Q: The target is a DUF402 domain-containing protein from Streptomycetaceae: MLKAGRQKVRYAAAVLHDDGVRIGVTAPWALPRVRDFGFVRFEPGDVFTEHYWRDRWYAVKEVRGPGGRLKGWYCDITRPAVVTDDGVCVEDLDLDLWRSADGGTVLRLDEDEFARSGLAVRDPEAAGRALGALEELEALARGGGFSALLAG

The starting minibinder is: QDDEDIYNPFSAATVALARGDREKARRLLEGLSPEELRALLASFRQMFATLSPARRESFARYVVEVRRSR

Predicted complex (target, then binder):
């Protein structure tokens, strides 16, 4: 995630495919410094393959390091994507999930930030959708990963 | 309140590379070590080589925008 405390983050990406429901894009890692989360490092030379849905409340991002080695999947809980000819826009809802390449590590992230956001008061239906989306992703991550989701 | 789009200089550098403007890209990437720059350029070239001409053009124009909820 490229949030860095800002209201918006914008970056260039190439479209790989779009079937009208799911759009896949690819972008090189776009921050100037190594980002060390402890469980994974994101660094110059990493490449993200990012999947957004017009009808799901998450994004799934495959992260490969230099040389193509899979680091894992970083997933954001978002409102469904709005896609235009010029880009894709999502609203990040603070919850995130990490799945390591081998599936041995699955982590829910930023639940305290979600709690402090006030979404559960402002829009309880959206907060419910966000929590349900995180549960869905976690079940996939612990089960067999995202291959079936990303196949179609 | 500042809702202005913040253009990431690193992303701008990759657009410059896609357009062949190496001098602009170099200026935008001055903060990277030589090793970091080499890794970025290698990954970008490899990614870009797999794209059709139309998809390469989309990279110069297509934007991902992530907004915070609050």
């Amino acid at each position: 995630m490229l949030k860095a405390g800002r209201q918006k983050v914008r970056y260039a990406a190439a479209v790989l495919h779009d079937d009208g429901v799911r759009i896949g894009v690819t972008a090189p890692w776009a921050l100037p410094r190594v980002r060390d989360f402890g469980f994974v490092r994101f660094e110059p030379g990493d490449v993200f393959t990012e999947h957004y849905w017009r009808d799901r409340w998450y994004a799934v991002k495959e992260v490969r390091g230099p040389g193509g080695r899979l680091k894992g999947w970083y997933c954001d809980i978002t409102r469904p994507a709005v896609v235009t000819d010029d880009g894709v826009c999502v609203e990040d809802l603070d919850l995130d999930l990490w799945r390591s390449a081998d599936g041995g590590t699955v982590l829910r992230l930023d639940e305290d930030e979600f709690a402090r956001s006030g979404l559960a008061v402002r829009d309880p239906e959206a907060a419910g959708r966000a929590l349900g989306a995180l549960e869905e992703l976690e079940a996939l991550a612990r089960g067999g990963g995202f291959s079936a989701l990303l196949a179609g | 309140q500042d809702d202005e789009d913040i253009y990431n200089p690193f992303s701008a550098a990759t657009v410059a590379l896609a357009r062949g403007d190496r001098e602009k890209a170099r200026r935008l990437l001055e903060g990277l070590s030589p090793e970091e720059l080499r890794a970025l350029l290698a990954s970008f070239r490899q990614m870009f080589a797999t794209l059709s001409p139309a998809r390469r053009e989309s990279f110069a124009r297509y934007v991902v925008e992530v907004r915070r909820s609050r």

Where do they meet?

A: Binder residues 62 to 69 form a strand that pairs with two target strands, around Gln7 to Ala13 and Val88 to Asp92. The binder's helices cover the neighbouring surface, including target Pro28 and Pro32. Each verdict on binding comes from evaluating a modelled interface, so structures and outcomes are computed, not measured.

Q: What does Arg68Lys do in the binder's strand?

A: Arg68 pairs with target Gln7 and forms salt bridges to target Asp94 and Glu113. Predicted affinity is essentially unchanged from the parent, meaning the best design so far. Lysine keeps these contacts, probably because it keeps the charge. Only an improvement replaces the parent.

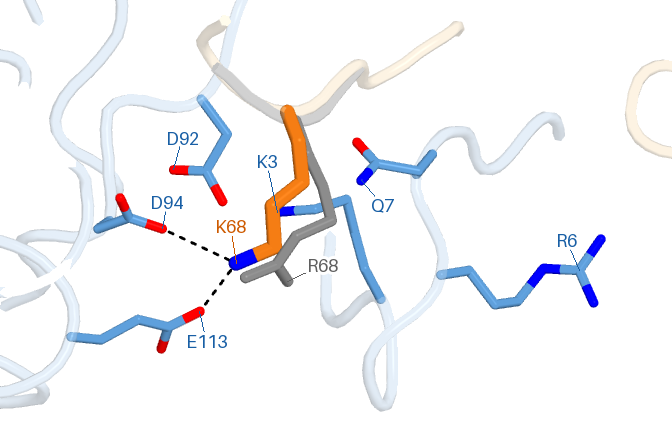
Arg68Lys is shown with the old side chain gray, the new one orange, and target residues, including Gln7, Asp94 and Glu113, blue. Each close-up shows one of several predicted models, with close polar atoms joined by dashes; the text counts only contacts that most of the models share.

Q: And Arg55Phe + Ser69Tyr?

A: Arg55, in helix 4, hydrogen-bonds to the backbone of target Leu16, while Ser69 bonds to target Glu91 and Arg122. The pair is predicted to impair binding. Neither ring can be placed reliably, so the cause is unclear.

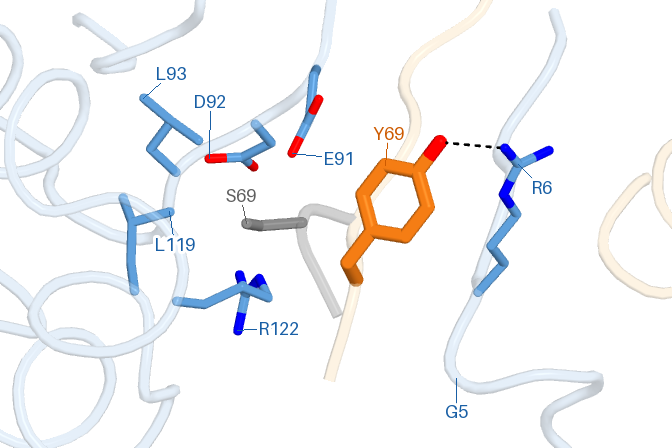
Ser69Tyr is shown near target Glu91, Asp92 and Arg122.

Q: What about Glu65Tyr + Val66Leu, in mid-strand?

A: Glu65 forms a salt bridge with target Arg10, and Val66 rests against target Val90. Predicted affinity decreases. The new geometry is uncertain, though tyrosine cannot supply glutamate's charge.

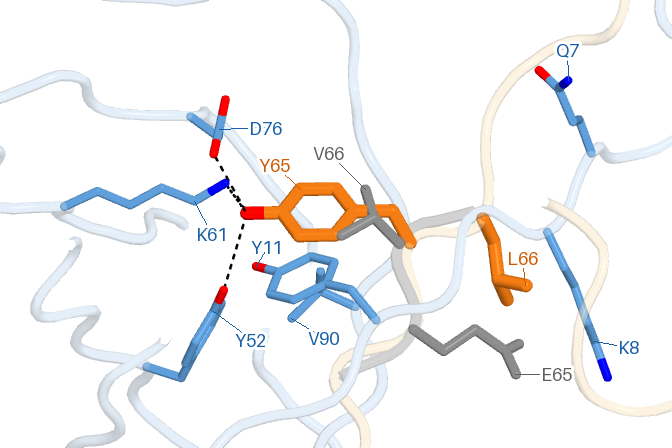
Glu65Tyr + Val66Leu is shown with target Lys8, Tyr11 and Val90.

Q: How does Met47Gln fare?

A: Met47, in helix 3, lies on target Thr26, Ala27, Pro28 and Val47. This mutation is expected to hurt. Glutamine only grazes that largely nonpolar patch, which probably suits its amide poorly.

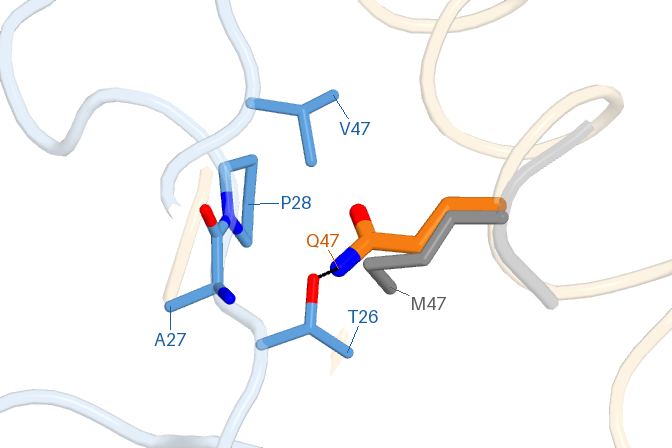
Met47Gln is shown beside target Thr26, Ala27, Pro28 and Val47.

Q: And Asp5Glu + Arg67Asp?

A: Asp5, in a loop, forms salt bridges with target Lys8 and Arg10; Arg67, in the strand, touches target Lys8 and Cys89. Predicted affinity holds steady. Asp67 gains a salt bridge to target Arg6, while Glu5 keeps only the one to Arg10, so gains and losses may cancel.

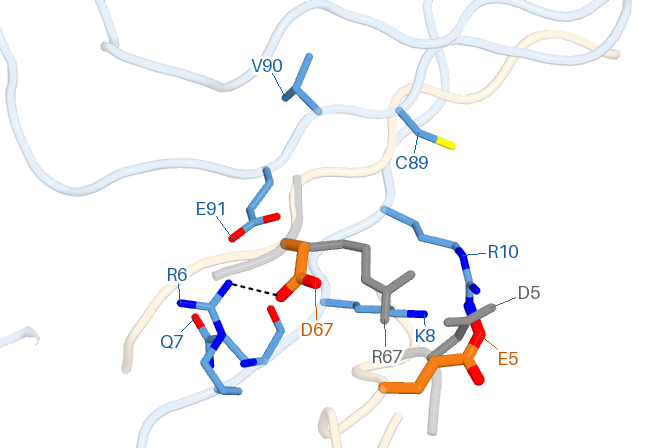
Asp5Glu + Arg67Asp is shown with target Arg6, Lys8 and Arg10.

Q: What happens with Met47Phe?

A: Methionine covers the patch around target Pro28. Replacing it is predicted to boost binding, and this mutant becomes the parent. Phenylalanine meets the same residues, plausibly offering a broader, more rigid nonpolar face. Elsewhere, binder Glu36 gains a salt bridge to target Arg33.

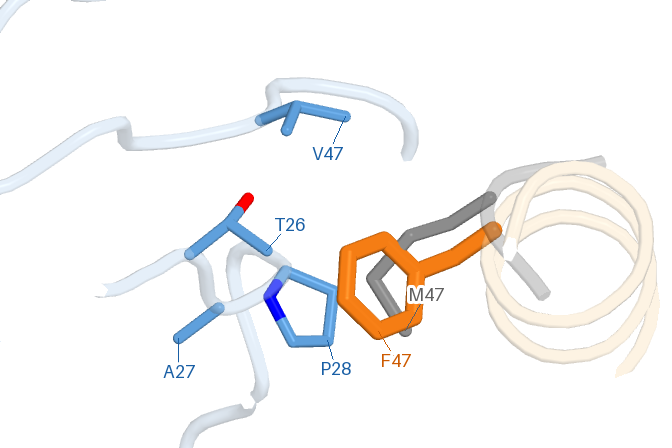
Met47Phe is shown near target Pro28 and Val47, with the old binder laid onto the new pose.

Q: And Arg67Met + Arg68Leu?

A: Arg67 sits near the like-charged target Lys8, and Arg68 forms a salt bridge with target Asp94. Predicted affinity is about the same. Both charge interactions vanish while backbone pairing persists, suggesting that neither arginine is essential.

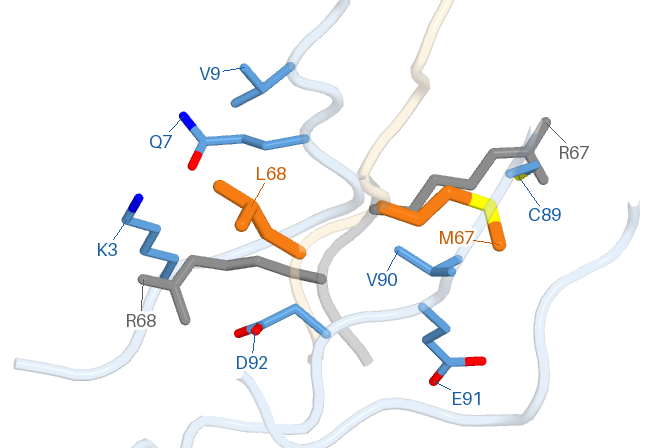
Arg67Met + Arg68Leu is shown with target Gln7, Cys89 and Glu91.

Q: What does Glu65His do?

A: Glu65 touches target Lys8, Arg10 and Cys89. The mutation is predicted to leave binding much as it is. Histidine loses the salt bridge to Arg10 but keeps the backbone bonds, so that bridge looks dispensable.

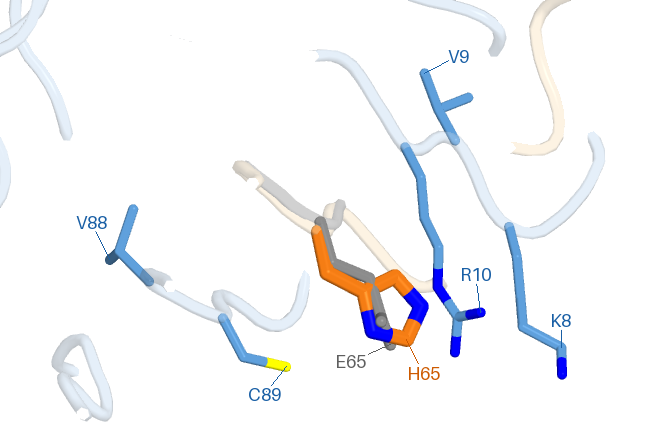
Glu65His is shown beside target Lys8, Arg10 and Cys89.

Q: How about Val63Tyr + Arg68Met?

A: Val63 touches target Arg10, and Arg68 contacts target Arg6, Gln7 and Asp94. Predicted affinity increases, and both mutations carry forward. Tyr63 also reaches target Asp86 and Gly87; Met68 gives up the salt bridge and lies against target Lys3 and Gln7. The ring's wider coverage may help, but neither mutation is tested alone.

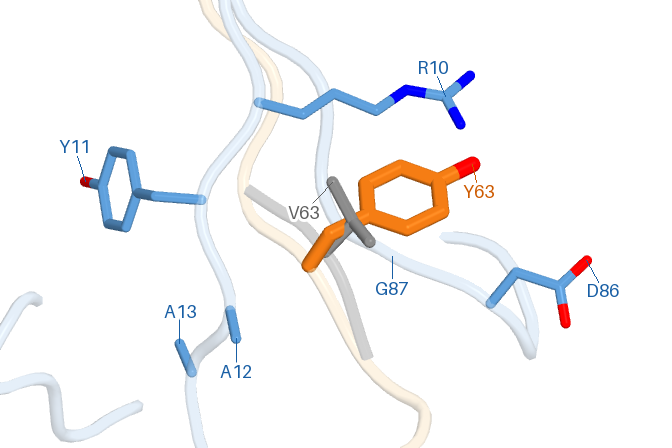
Val63Tyr is shown with target Arg10, Asp86 and Gly87.

Q: And Arg55Thr?

A: Arg55 lies against target Leu16 and bonds to its backbone. Threonine is predicted to diminish binding. It only brushes target Ala14 and Val15, and is probably too short to make arginine's hydrogen bond.

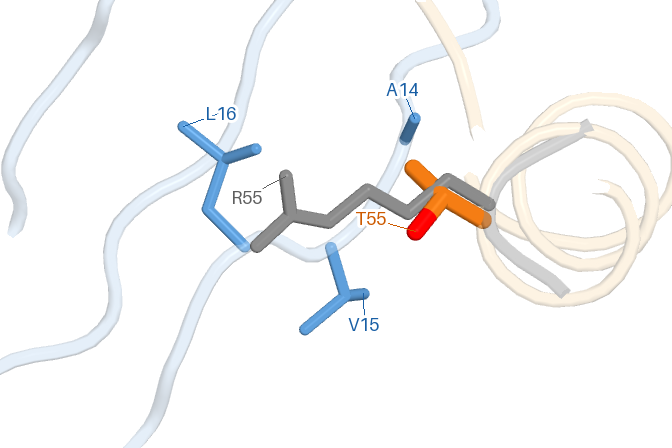
Arg55Thr is shown near target Ala14, Val15 and Leu16.

Q: What about Ser69Ala?

A: Ser69, at the strand's end, hydrogen-bonds to target Glu91 and Arg122. Predicted affinity hardly moves. Alanine retains only the backbone pairing with target Asp92, so the hydroxyl seems to add little.

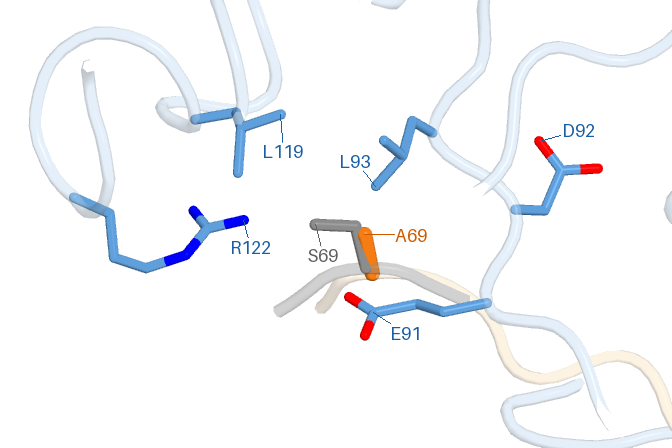
Ser69Ala is shown beside target Glu91, Asp92 and Arg122.

Q: How does Arg55Trp + Val64Leu fare?

A: Arg55 bonds to target Leu16, while Val64 sits among target Tyr11, Tyr52 and Val88. Predicted affinity is much lower. Trp55 touches Leu16 without the hydrogen bond, and Leu64 adds contact with target Val25. The missing bond could contribute, as could leucine's weaker preference for strands.

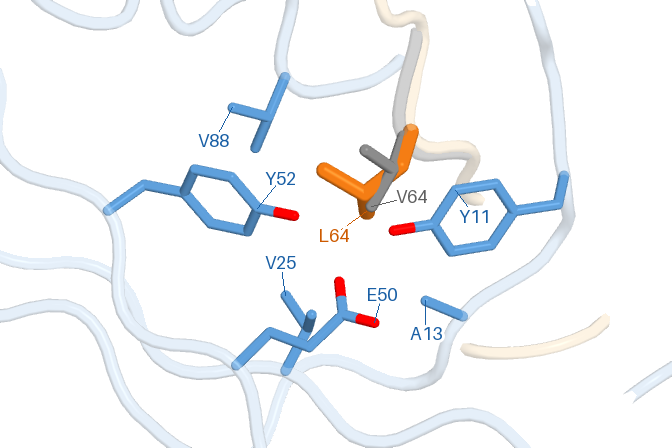
Val64Leu is shown among target Tyr11, Val25, Tyr52 and Val88.

Q: And Ser43Gly + Val64Tyr?

A: Ser43, in helix 3, touches target Pro44, and Val64 occupies the pocket beside target Val88. This pair is expected to hurt badly. Gly43 makes almost no contact, and Tyr64 trades target Val88 for Val90. Glycine may loosen the helix, or the ring may be too bulky for the pocket.

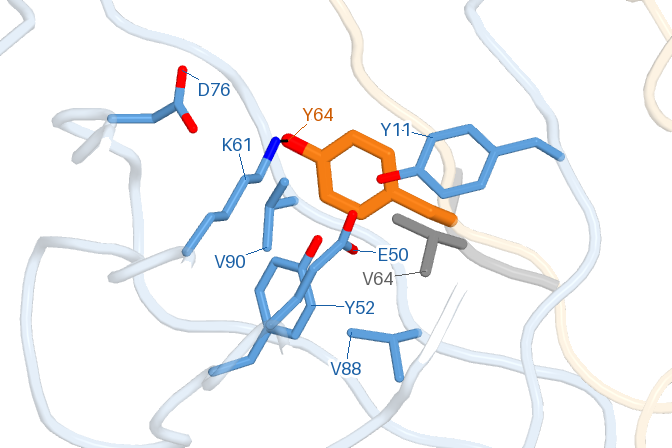
Val64Tyr is shown with target Tyr11, Tyr52, Val88 and Val90.

Q: What happens with Arg55Ile + Ser69Gly?

A: Arg55 bonds to target Leu16, and Ser69 to target Glu91, Asp92 and Arg122. The mutant has lower predicted affinity. Ile55 still touches Leu16, but its side chain cannot hydrogen-bond, and Gly69 loses even the backbone pairing. Either loss could matter.

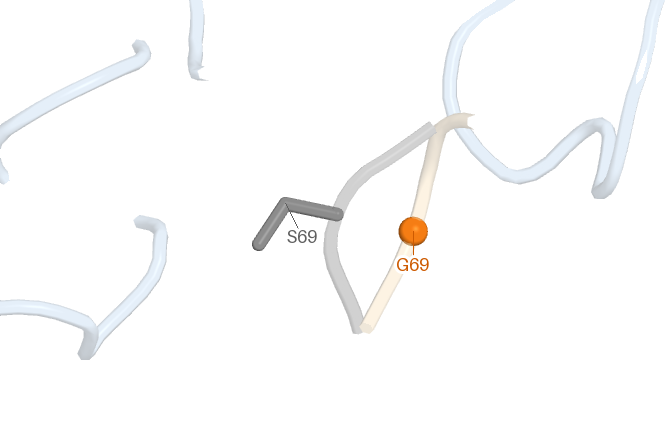
Ser69Gly is shown with the old binder laid onto the new pose and no target residue close enough to draw.

Q: And Phe47Trp + Ser58Asp?

A: Phe47 covers the patch at target Pro28; Ser58, in helix 4, bonds to the backbone of target Val15. These mutations are predicted to impair binding severely. Trp47 keeps the patch and adds a hydrogen bond to target Thr26, while Asp58 loses serine's bond. Tryptophan's bulk or a charge against nonpolar target Ala14 and Val15 might be responsible.

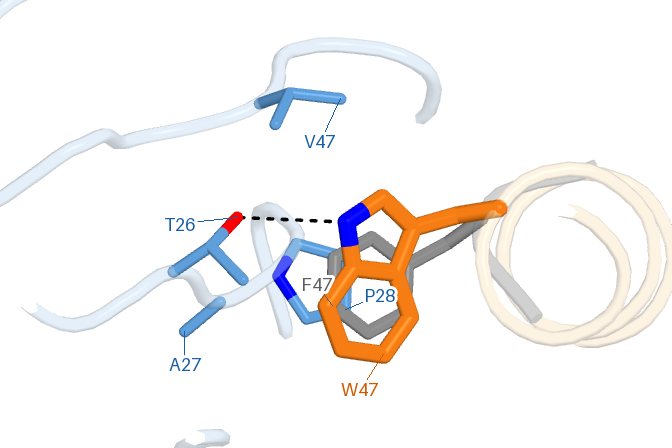
Phe47Trp is shown beside target Thr26, Ala27, Pro28 and Val47.

Q: What about Ser11Val + Tyr62Trp?

A: Ser11, in helix 1, bonds to the backbone of target Ala12. Tyr62 lies against target Val15 and Ile23 and bonds to the backbone of target Thr84 and Gly87. Predicted affinity decreases sharply. Both replacements keep nonpolar contacts but lose those bonds, suggesting that at least one hydroxyl matters.

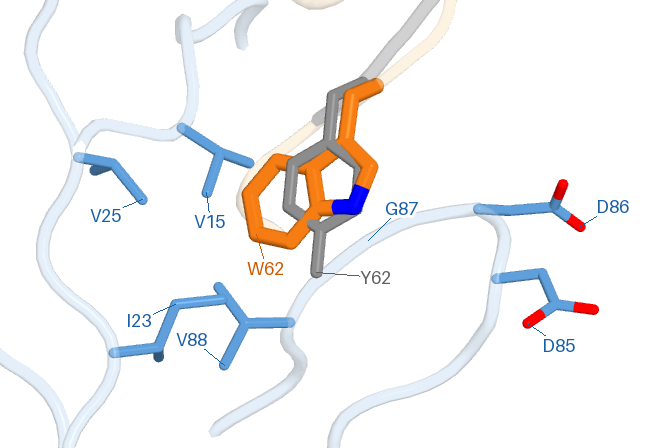
Tyr62Trp is shown among target Val15, Ile23 and Gly87.

Q: How does Phe47Ile + Arg55Tyr fare?

A: Phe47 spans target Thr26 to Pro28 and Val47, and Arg55 bonds to target Leu16. The combination is predicted to diminish binding greatly. Ile47 no longer reaches Thr26, Tyr55 touches target Val15 to His17 without the hydrogen bond, and contacts with target Pro32 are lost. The helices may sit less snugly.

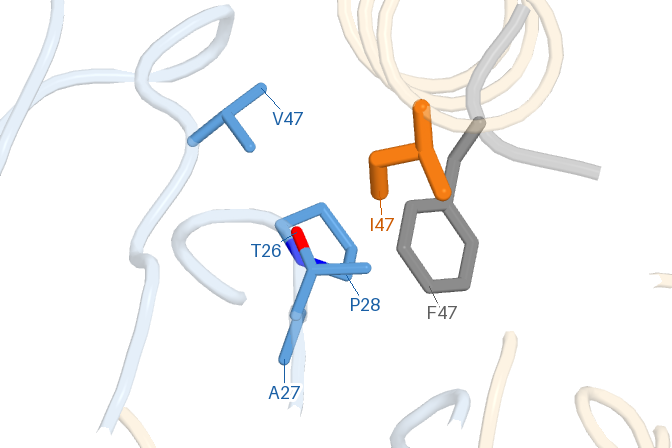
Phe47Ile is shown near target Thr26, Pro28 and Val47, with the old binder laid onto the new pose.

Q: And Val64Ile + Arg67Asp?

A: Val64 contacts target Tyr11, Tyr52 and Val88, and Arg67 remains near target Lys8. The pair is predicted to improve binding and is kept. Ile64 additionally reaches target Ala13 and Val25, plausibly filling the pocket while retaining valine's strand-friendly branching. Asp67 replaces a likely repulsion with a salt bridge to target Arg6. Arg67Asp brings no predicted gain alongside Asp5Glu in an earlier parent, but that does not isolate either mutation here.

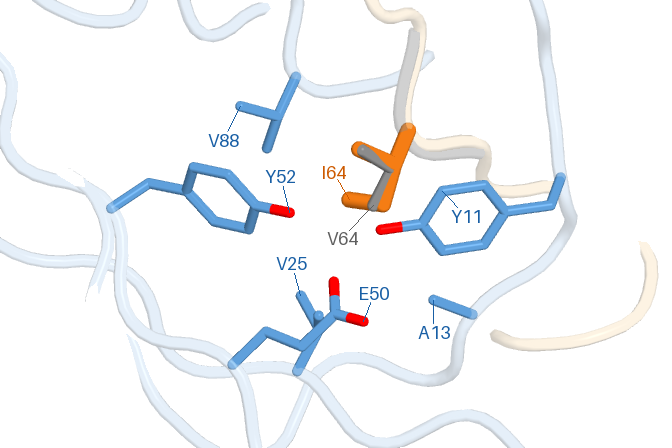
Val64Ile is shown among target Tyr11, Ala13, Val25, Tyr52 and Val88.

Q: Which design is best overall?

A: The one carrying Met47Phe + Val63Tyr + Val64Ile + Arg67Asp + Met68 in place of Arg68. Its predicted affinity is far higher than the starting design's, and its interface is modelled with confidence: QDDEDIYNPFSAATVALARGDREKARRLLEGLSPEELRALLASFRQFFATLSPARRESFARYYIEVDMSR

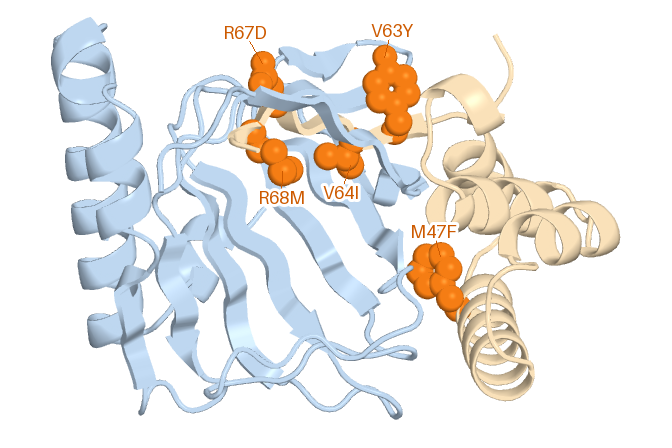
The final complex is shown with the target pale blue, the binder pale orange, and side chains that differ from the start as orange spheres.

Q: What does this target want from a binder?

A: The predictions favor a strand paired along both edges, supported by helices that cover nonpolar surface. On the binder's strand, they favor Tyr62 for both packing and hydrogen bonds, Tyr63 across target Arg10, and a beta-branched hydrophobic residue such as isoleucine at 64. Aspartate at 67 suits the nearby target Arg6 and Lys8. These preferences all come from paired mutations. Positions 65 and 67 to 69 accept some changes that preserve backbone pairing.

On the helices, the clearest preferences are phenylalanine at 47, against target Pro28, and arginine at 55, reaching the backbone of target Leu16. The predictions argue against glutamine at 47 and against replacing Arg55 with a short, nonpolar or aromatic residue. With less certainty about the individual cause, they also disfavor leucine or tyrosine at 64, tryptophan or isoleucine at 47, glycine at 43 or 69, and removing the hydroxyls at 11, 58 and 62.